Designing a minibinder for inorganic pyrophosphatase

Target, inorganic pyrophosphatase: MRNLYDYPIGEKSPDEFNVIIEVPTGSNNKYEYNAEKDIFELDRVLFSSVHYPGCYGFIPQTLGGDGDPLDAVVLTGEPLITGSVLSVRPIGYLKMTDDKGQDEKILAVPVNDPRFNERHNLSDIRKHVLLEIEHFFRIYKDLEKKFVDIDKWYDAQDTKKLVLEAHSNFKK

Starting binder: GDDDDDFYEELENPNNPLVVALRAEGFPERNMVPGAFYLSRYLDDLGYDYEDMSPAELRAAAARFIRLLRQ

Computed backbone of the complex, before any changes:
Amino acid sequence: MRNLYDYPIGEKSPDEFNVIIEVPTGSNNKYEYNAEKDIFELDRVLFSSVHYPGCYGFIPQTLGGDGDPLDAVVLTGEPLITGSVLSVRPIGYLKMTDDKGQDEKILAVPVNDPRFNERHNLSDIRKHVLLEIEHFFRIYKDLEKKFVDIDKWYDAQDTKKLVLEAHSNFKK
Amino acid sequence: GDDDDDFYEELENPNNPLVVALRAEGFPERNMVPGAFYLSRYLDDLGYDYEDMSPAELRAAAARFIRLLRQ
């Protein structure tokens, strides 16, 4: 059966790769792809002050440690609608450990948006943007009543290795 | 800018009034900084400046925030 998990990762992976957007930046609505039904569902509505710090989605043709695709936060100028696909360049990833093991949140920017042409590494991202992403996932895990331990941000090179490994694991 | 970074750093101060209010209401210590961040945003959305609020007002606001956050 074909669904969006099988969408092409992109021929320039891991230097550039596709993200399928689930949640527009600034949304309080957590939209989530249901691969069995091949639809996007509203999973929950977050409290009004808790909104997504970027467009949120997944990298197709990747297999993370939890058996789902890798997750990505994509910084954009305007919200991208649910189900949009775009090519991104990795900046870094936030590594966390929860009760199910390792969890990685990739930070990326659009390849084709000139507002982000000078964004290539963590040092190109303002500190408060990185902190807001950390705060968001800490609060979100608290809503799930789960323990989370944030390790740190890893750079763009580390992120490319992560994506390459997860894509290889999907192909197995 | 610099003003944004100063705000985020101020939330790490254990004596920040937002942090004090959340602690008094039993918010988890490991999530105190992100909790204070979103409490501040909640108050801003309501038109309040937390620096103008009394400790009692902030504690009541923190209690409401925690209940609403976890609904």

All structures and changes in binding described here are computed, not measured.

1. Problem: If D4E/Y38F went into the starting binder, our first parent, would the predicted complex be more or less stable? Solution: Less stable, with no reliable pose. In the parent, Asp4 touches target His128, while Tyr38 lies against target Ser49, Val50, His135, Phe136 and Ile139. Removing a hydroxyl from so central a residue may hurt, but the mutations are not tested separately.

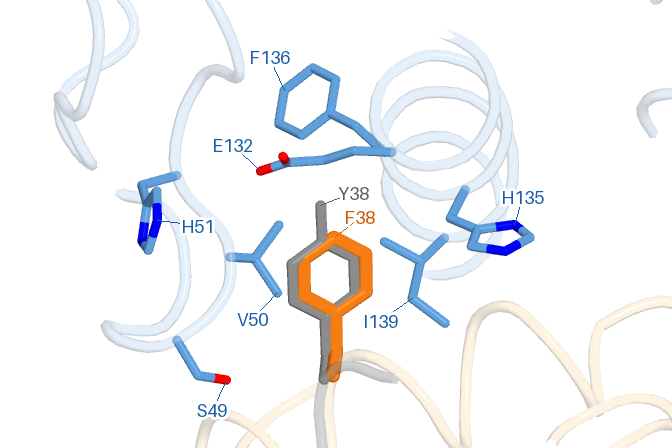
Y38F near Ser49, His135, Phe136 and Ile139, with the old side chain gray, the new orange and target residues blue. In every panel, a dashed line is a polar contact in that particular model; some don't hold up in repeat predictions, and the text doesn't count them.

2. Problem: Determine whether predicted binding rises after R41L. Solution: No, it falls, and the pose becomes uncertain. Binder Arg41 hydrogen-bonds to the target's Ser49 backbone and His51 and forms a salt bridge with its Glu132. Leucine's side chain can do none of this, which probably explains the loss.

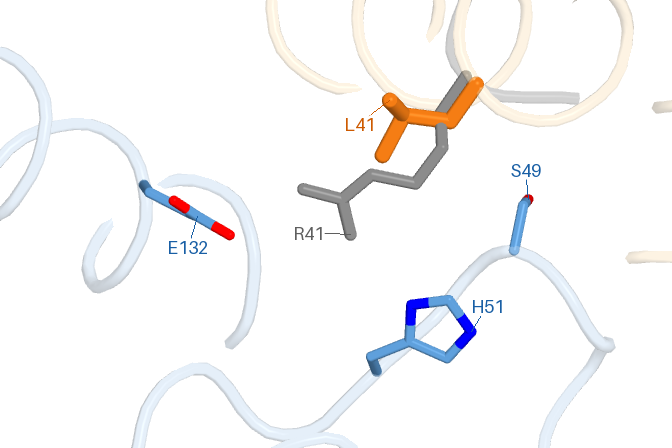
R41L with target Ser49, His51 and Glu132.

3. Problem: Could L68W cost the binder some of its predicted grip? Solution: Yes, the grip loosens greatly, and no dependable pose emerges. Binder Leu68, in helix 4, rests on Phe47 in a target loop. Tryptophan is also hydrophobic, but may be too bulky here.

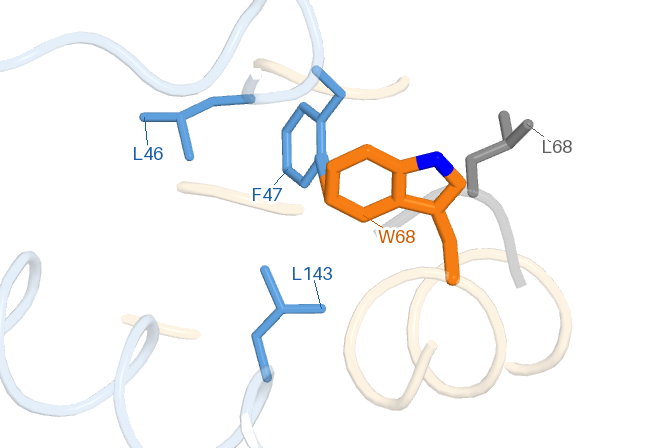
L68W with target Leu46, Phe47 and Leu143.

4. Problem: Briefly, what does F37A/F65Y do to predicted binding? Solution: It impairs it severely, leaving the placement unresolved. Binder Phe37 covers target Glu132 and His135, and binder Phe65 meets target Phe47. Alanine removes a ring from one patch and tyrosine adds a polar group to the other; either could be responsible.

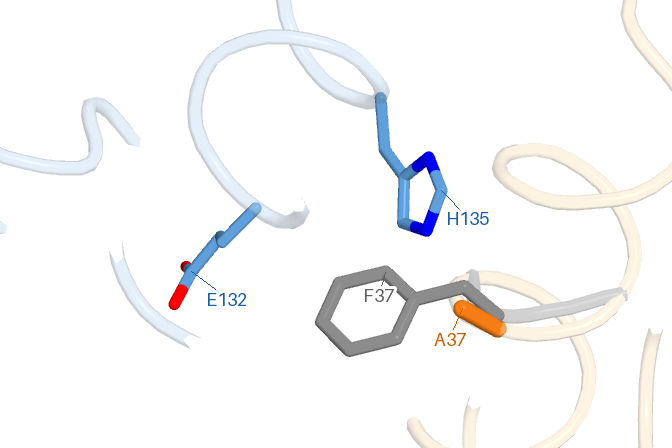
F37A laid onto the parent's pose, with target Glu132 and His135.

5. Problem: With P34Y/Y42F, would the modelled complex be more or less stable? Solution: Much less stable, with no trustworthy pose. Binder Pro34 nestles against target His135, Arg138 and Ile139, where a large ring might not fit. Binder Tyr42, which touches target Phe47, also loses its hydroxyl, so the cause is unsettled.

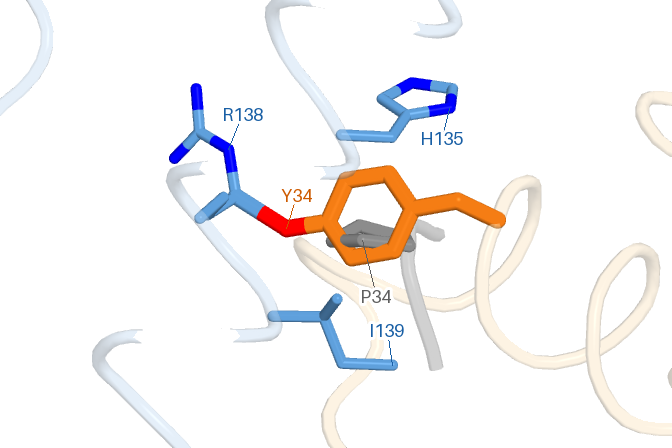
P34Y with target His135, Arg138 and Ile139.

6. Problem: Determine whether computed binding rises after N31W. Solution: No, it falls steeply, and the binder cannot be placed reliably. In the parent, loop residue Asn31 touches target Arg138 and hydrogen-bonds to target Asp142. A large indole may crowd this charged edge.

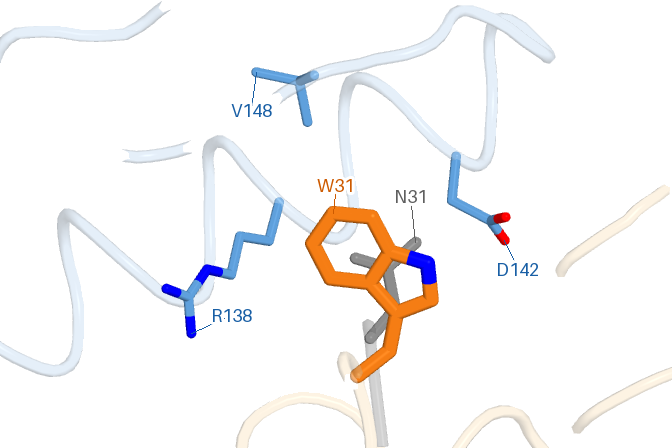
N31W with target Arg138, Asp142 and Val148.

7. Problem: Could Y42S/L69Y weaken the expected grip? Solution: Yes, it loosens sharply, and the pose is in doubt. Binder Tyr42 and Leu69 both contact target Phe47, with Leu69 also reaching target Leu143. Shrinking one and enlarging the other plausibly spoils this hydrophobic cluster.

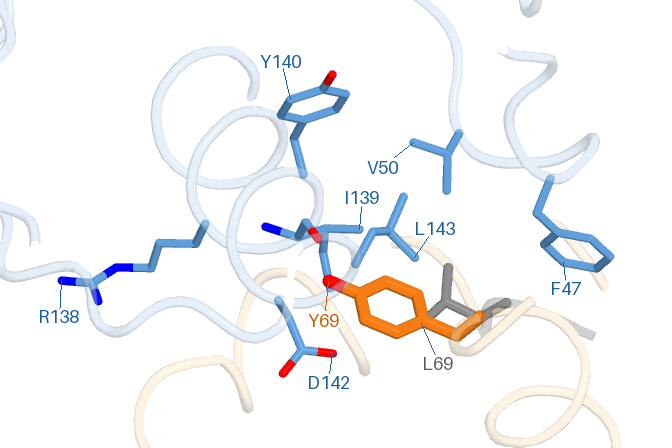
L69Y laid onto the parent's pose, with target residues including Phe47, Ile139 and Leu143.

8. Problem: What is the predicted effect of E51R on binding? Solution: Essentially none, and the parent stays. Binder position 51 lies in a loop and makes no lasting target contact as glutamate or arginine, which is probably why reversing its charge matters little.

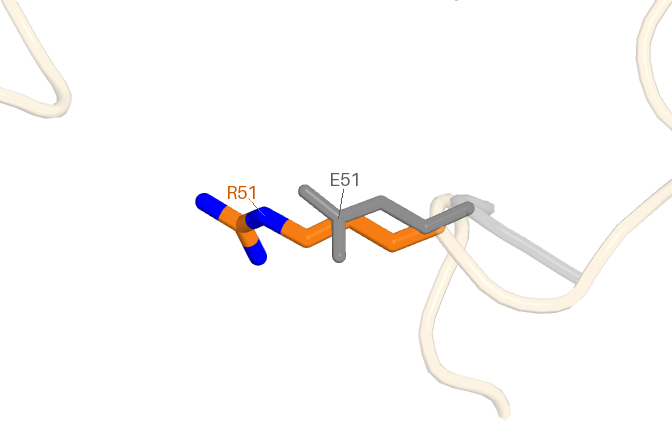
E51R, with no target residue close enough to draw.

9. Problem: If D4P/R70Y went in, would the predicted complex be more or less stable? Solution: Much more stable, and this candidate becomes the parent. Binder Pro4 keeps the contact with target His128. Tyr70 replaces Arg70's salt bridge to target Asp142 with a hydrogen bond and lies against both Asp142 and Leu143. Elsewhere, binder Asp3 gains a salt bridge to target Arg126, and binder Asp5 a hydrogen bond to the His128 backbone. Binder Arg30 now pairs with Asp142, while binder Asn31 loses its bond there. Proline may steady the start of helix 1 and tyrosine may add useful packing, but neither can be credited alone.

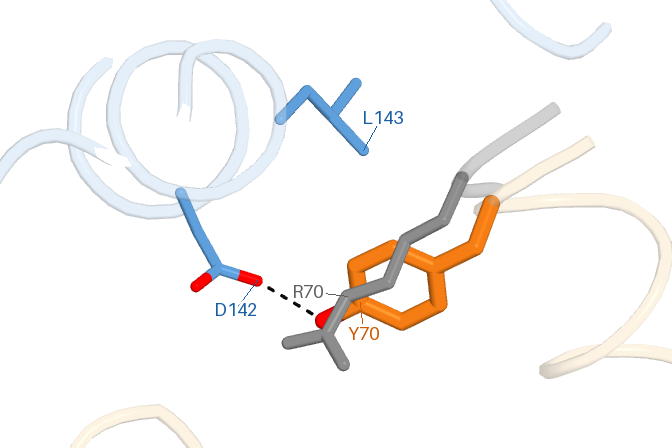
R70Y with target Asp142 and Leu143.

10. Problem: Determine whether modelled binding rises after E9N/F27L. Solution: No, it falls. Binder Glu9 only grazes target Lys127, and binder Phe27 only grazes target Ile139. Asn9 hydrogen-bonds to Lys127, while Leu27 makes no persistent contact. Binder Asn31 also gains contact with Ile139 and regains its bond to target Asp142. The lost charge or ring may outweigh these gains, though the contacts do not settle it.

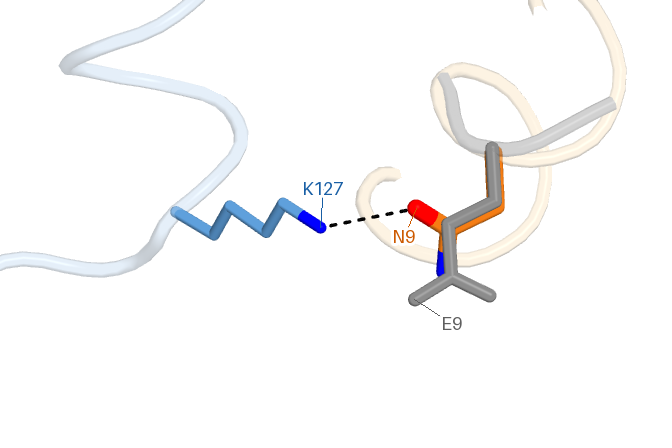
E9N with target Lys127.

11. Problem: Could Y8W cost the binder some predicted grip? Solution: Yes, the grip loosens. Like Tyr8 in helix 1, Trp8 touches target His128, Leu131, Glu132 and His135. However, binder Phe37 and Tyr38 lose contact with His135, and Tyr38 also with target Phe136. The larger ring seems to disturb the packing of helix 3.

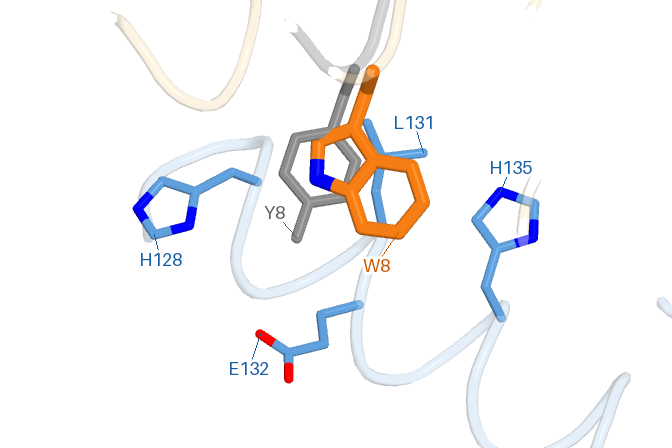
Y8W with target His128, Leu131, Glu132 and His135.

12. Problem: Briefly, how does N16F affect computed binding? Solution: It impairs it. Neither residue at this binder loop position holds a contact with the target, yet binder Asp5 loses its hydrogen bond to the target's His128 backbone. The effect is presumably indirect.

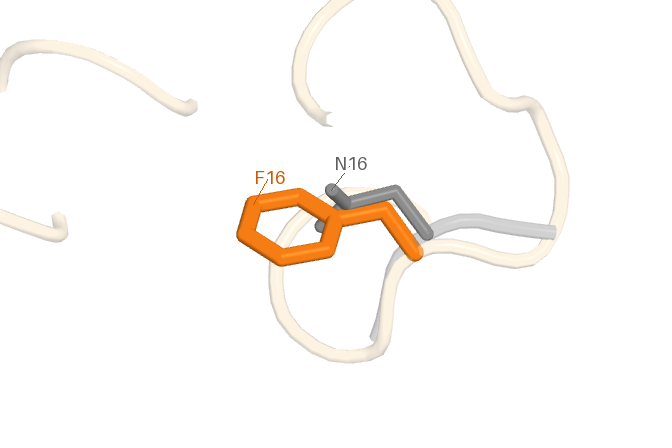
N16F, with no target residue close enough to draw.

13. Problem: With Y8M, would the modelled complex be more or less stable? Solution: Much more stable, so Y8M joins D4P/R70Y in the parent. Binder Met8 touches target His128, Leu131, Glu132 and His135, just as tyrosine does, so the contacts alone do not explain the gain. Given the result with tryptophan, a slim, flexible side chain may fit this helical surface better than a rigid ring.

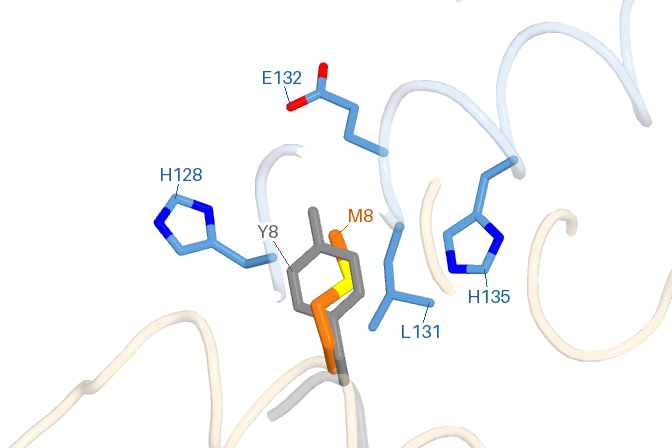
Y8M with target His128, Leu131, Glu132 and His135.

14. Problem: Determine whether predicted binding rises after P34A. Solution: No, it stays about flat, and the parent is kept. Binder Ala34 retains target His135 and Ile139 but gives up Arg138. That contact appears dispensable, and compact size may matter more than proline's ring.

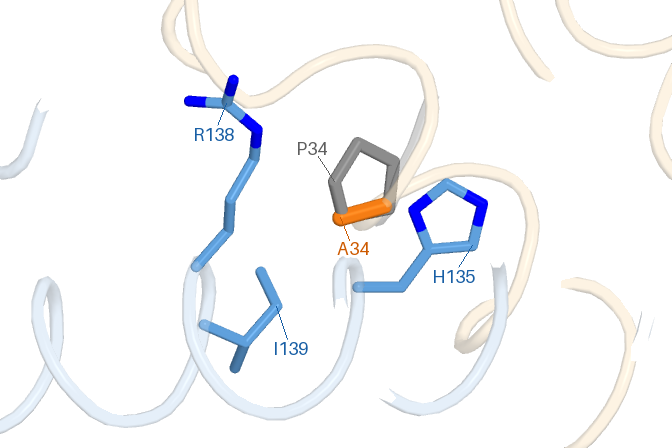
P34A with target His135, Arg138 and Ile139.

15. Problem: Could F37R/L69V reduce the expected grip? Solution: Yes, drastically, and no convincing pose remains. Arginine at binder position 37 might in principle pair with target Glu132, but it removes the ring against target His135. Valine at 69 has less reach than leucine toward target Phe47 and Leu143. Either loss of packing could be responsible.

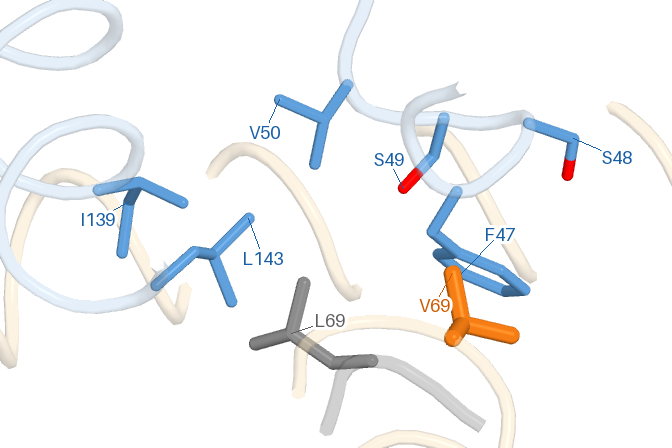
L69V laid onto the parent's pose, with target residues including Phe47 and Leu143.

16. Problem: What does R41F/Y70F do to predicted binding? Solution: It impairs it greatly. Binder Phe41 touches only target His51, losing arginine's hydrogen bonds and salt bridge. Binder Phe70 keeps target Leu143 but loses Asp142, and binder Tyr38 loses a hydrogen bond to the target's Phe136 backbone. The result agrees with R41L in suggesting a need for polar bonding at 41, though Y70F may contribute.

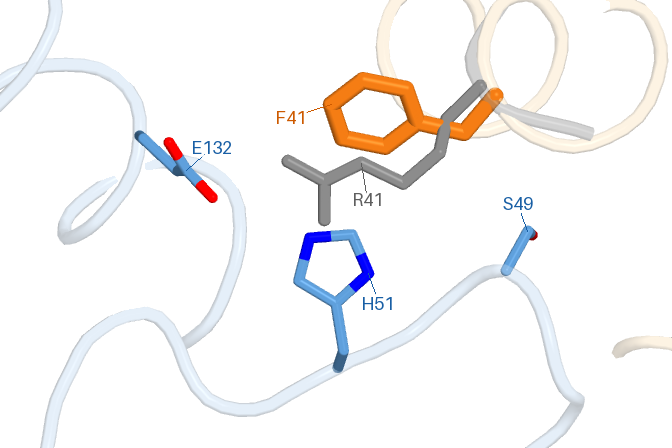
R41F with target Ser49, His51 and Glu132.

17. Problem: If Y42I/D45N went in, would the computed complex be more or less stable? Solution: Far less stable, with no settled pose. Binder Tyr42 leans on target Phe47, whereas binder Asp45 merely brushes target Ser48 and Ser49. Replacing the ring with a branched side chain is a plausible cause, but the lost charge cannot be excluded.

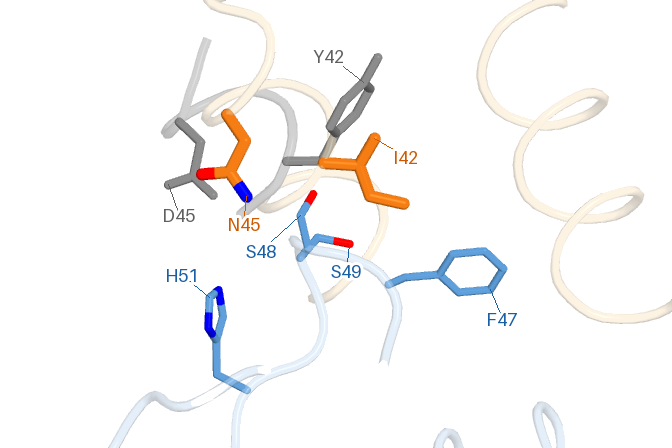
Y42I/D45N with target Phe47, Ser48, Ser49 and His51.

18. Problem: Determine whether modelled binding rises after N31S/L68M. Solution: No, it falls. Binder Ser31 contacts target Arg138 and hydrogen-bonds to Asp142, both of which Asn31 only skims, and binder Met68 keeps leucine's contact with target Phe47. However, binder Tyr70 loses its hydrogen bond to Asp142, and binder Tyr38 its bond to the target's Phe136 backbone. The new bond may come at the expense of more useful ones.

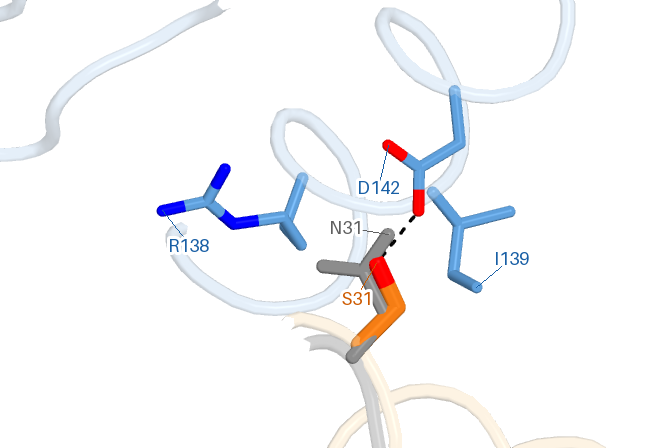
N31S with target Arg138, Ile139 and Asp142.

The best design carries D4P/Y8M/R70Y. It is predicted to bind far better than the starting binder, with a confidently modelled interface.

Final binder: GDDPDDFMEELENPNNPLVVALRAEGFPERNMVPGAFYLSRYLDDLGYDYEDMSPAELRAAAARFIRLLYQ

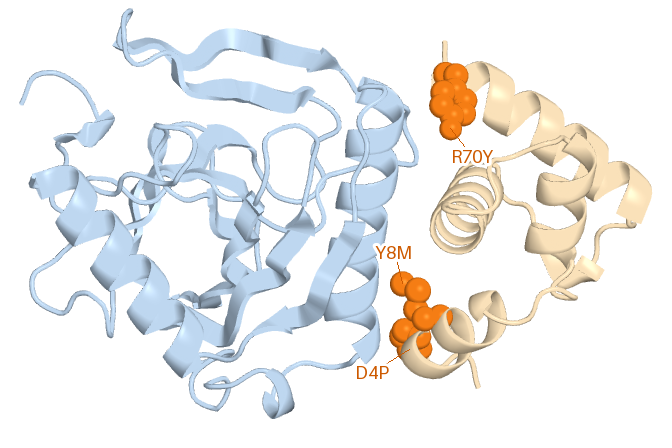
The final complex, with the target pale blue, the binder pale orange and side chains that differ from the start as orange spheres.

The predictions favor a binder that covers both the target helix from His128 to Leu143 and the target loop from Phe47 to His51. Binder helix 3 carries the center, with a compact residue at 34, aromatic Phe37 and Tyr38 against target His135, and Arg41 bonding to target Ser49, His51 and Glu132. Binder Tyr42, Phe65, Leu68 and Leu69 form a hydrophobic cluster around target Phe47.

At one end, the favored design has flexible methionine at 8, with Pro4 and acidic Asp3 and Asp5 facing target Arg126 and His128. At the other, binder Tyr70 and Arg30 engage target Asp142, with Tyr70 also covering Leu143. Several of these preferences rest on paired mutations and remain tentative.

The predictions argue against tryptophan at binder positions 8, 31 and 68, hydrophobic replacements for Arg41, and reshaping the cluster around target Phe47. They also warn against counting on a new hydrogen bond to help, or assuming that a loop away from the interface is free to change.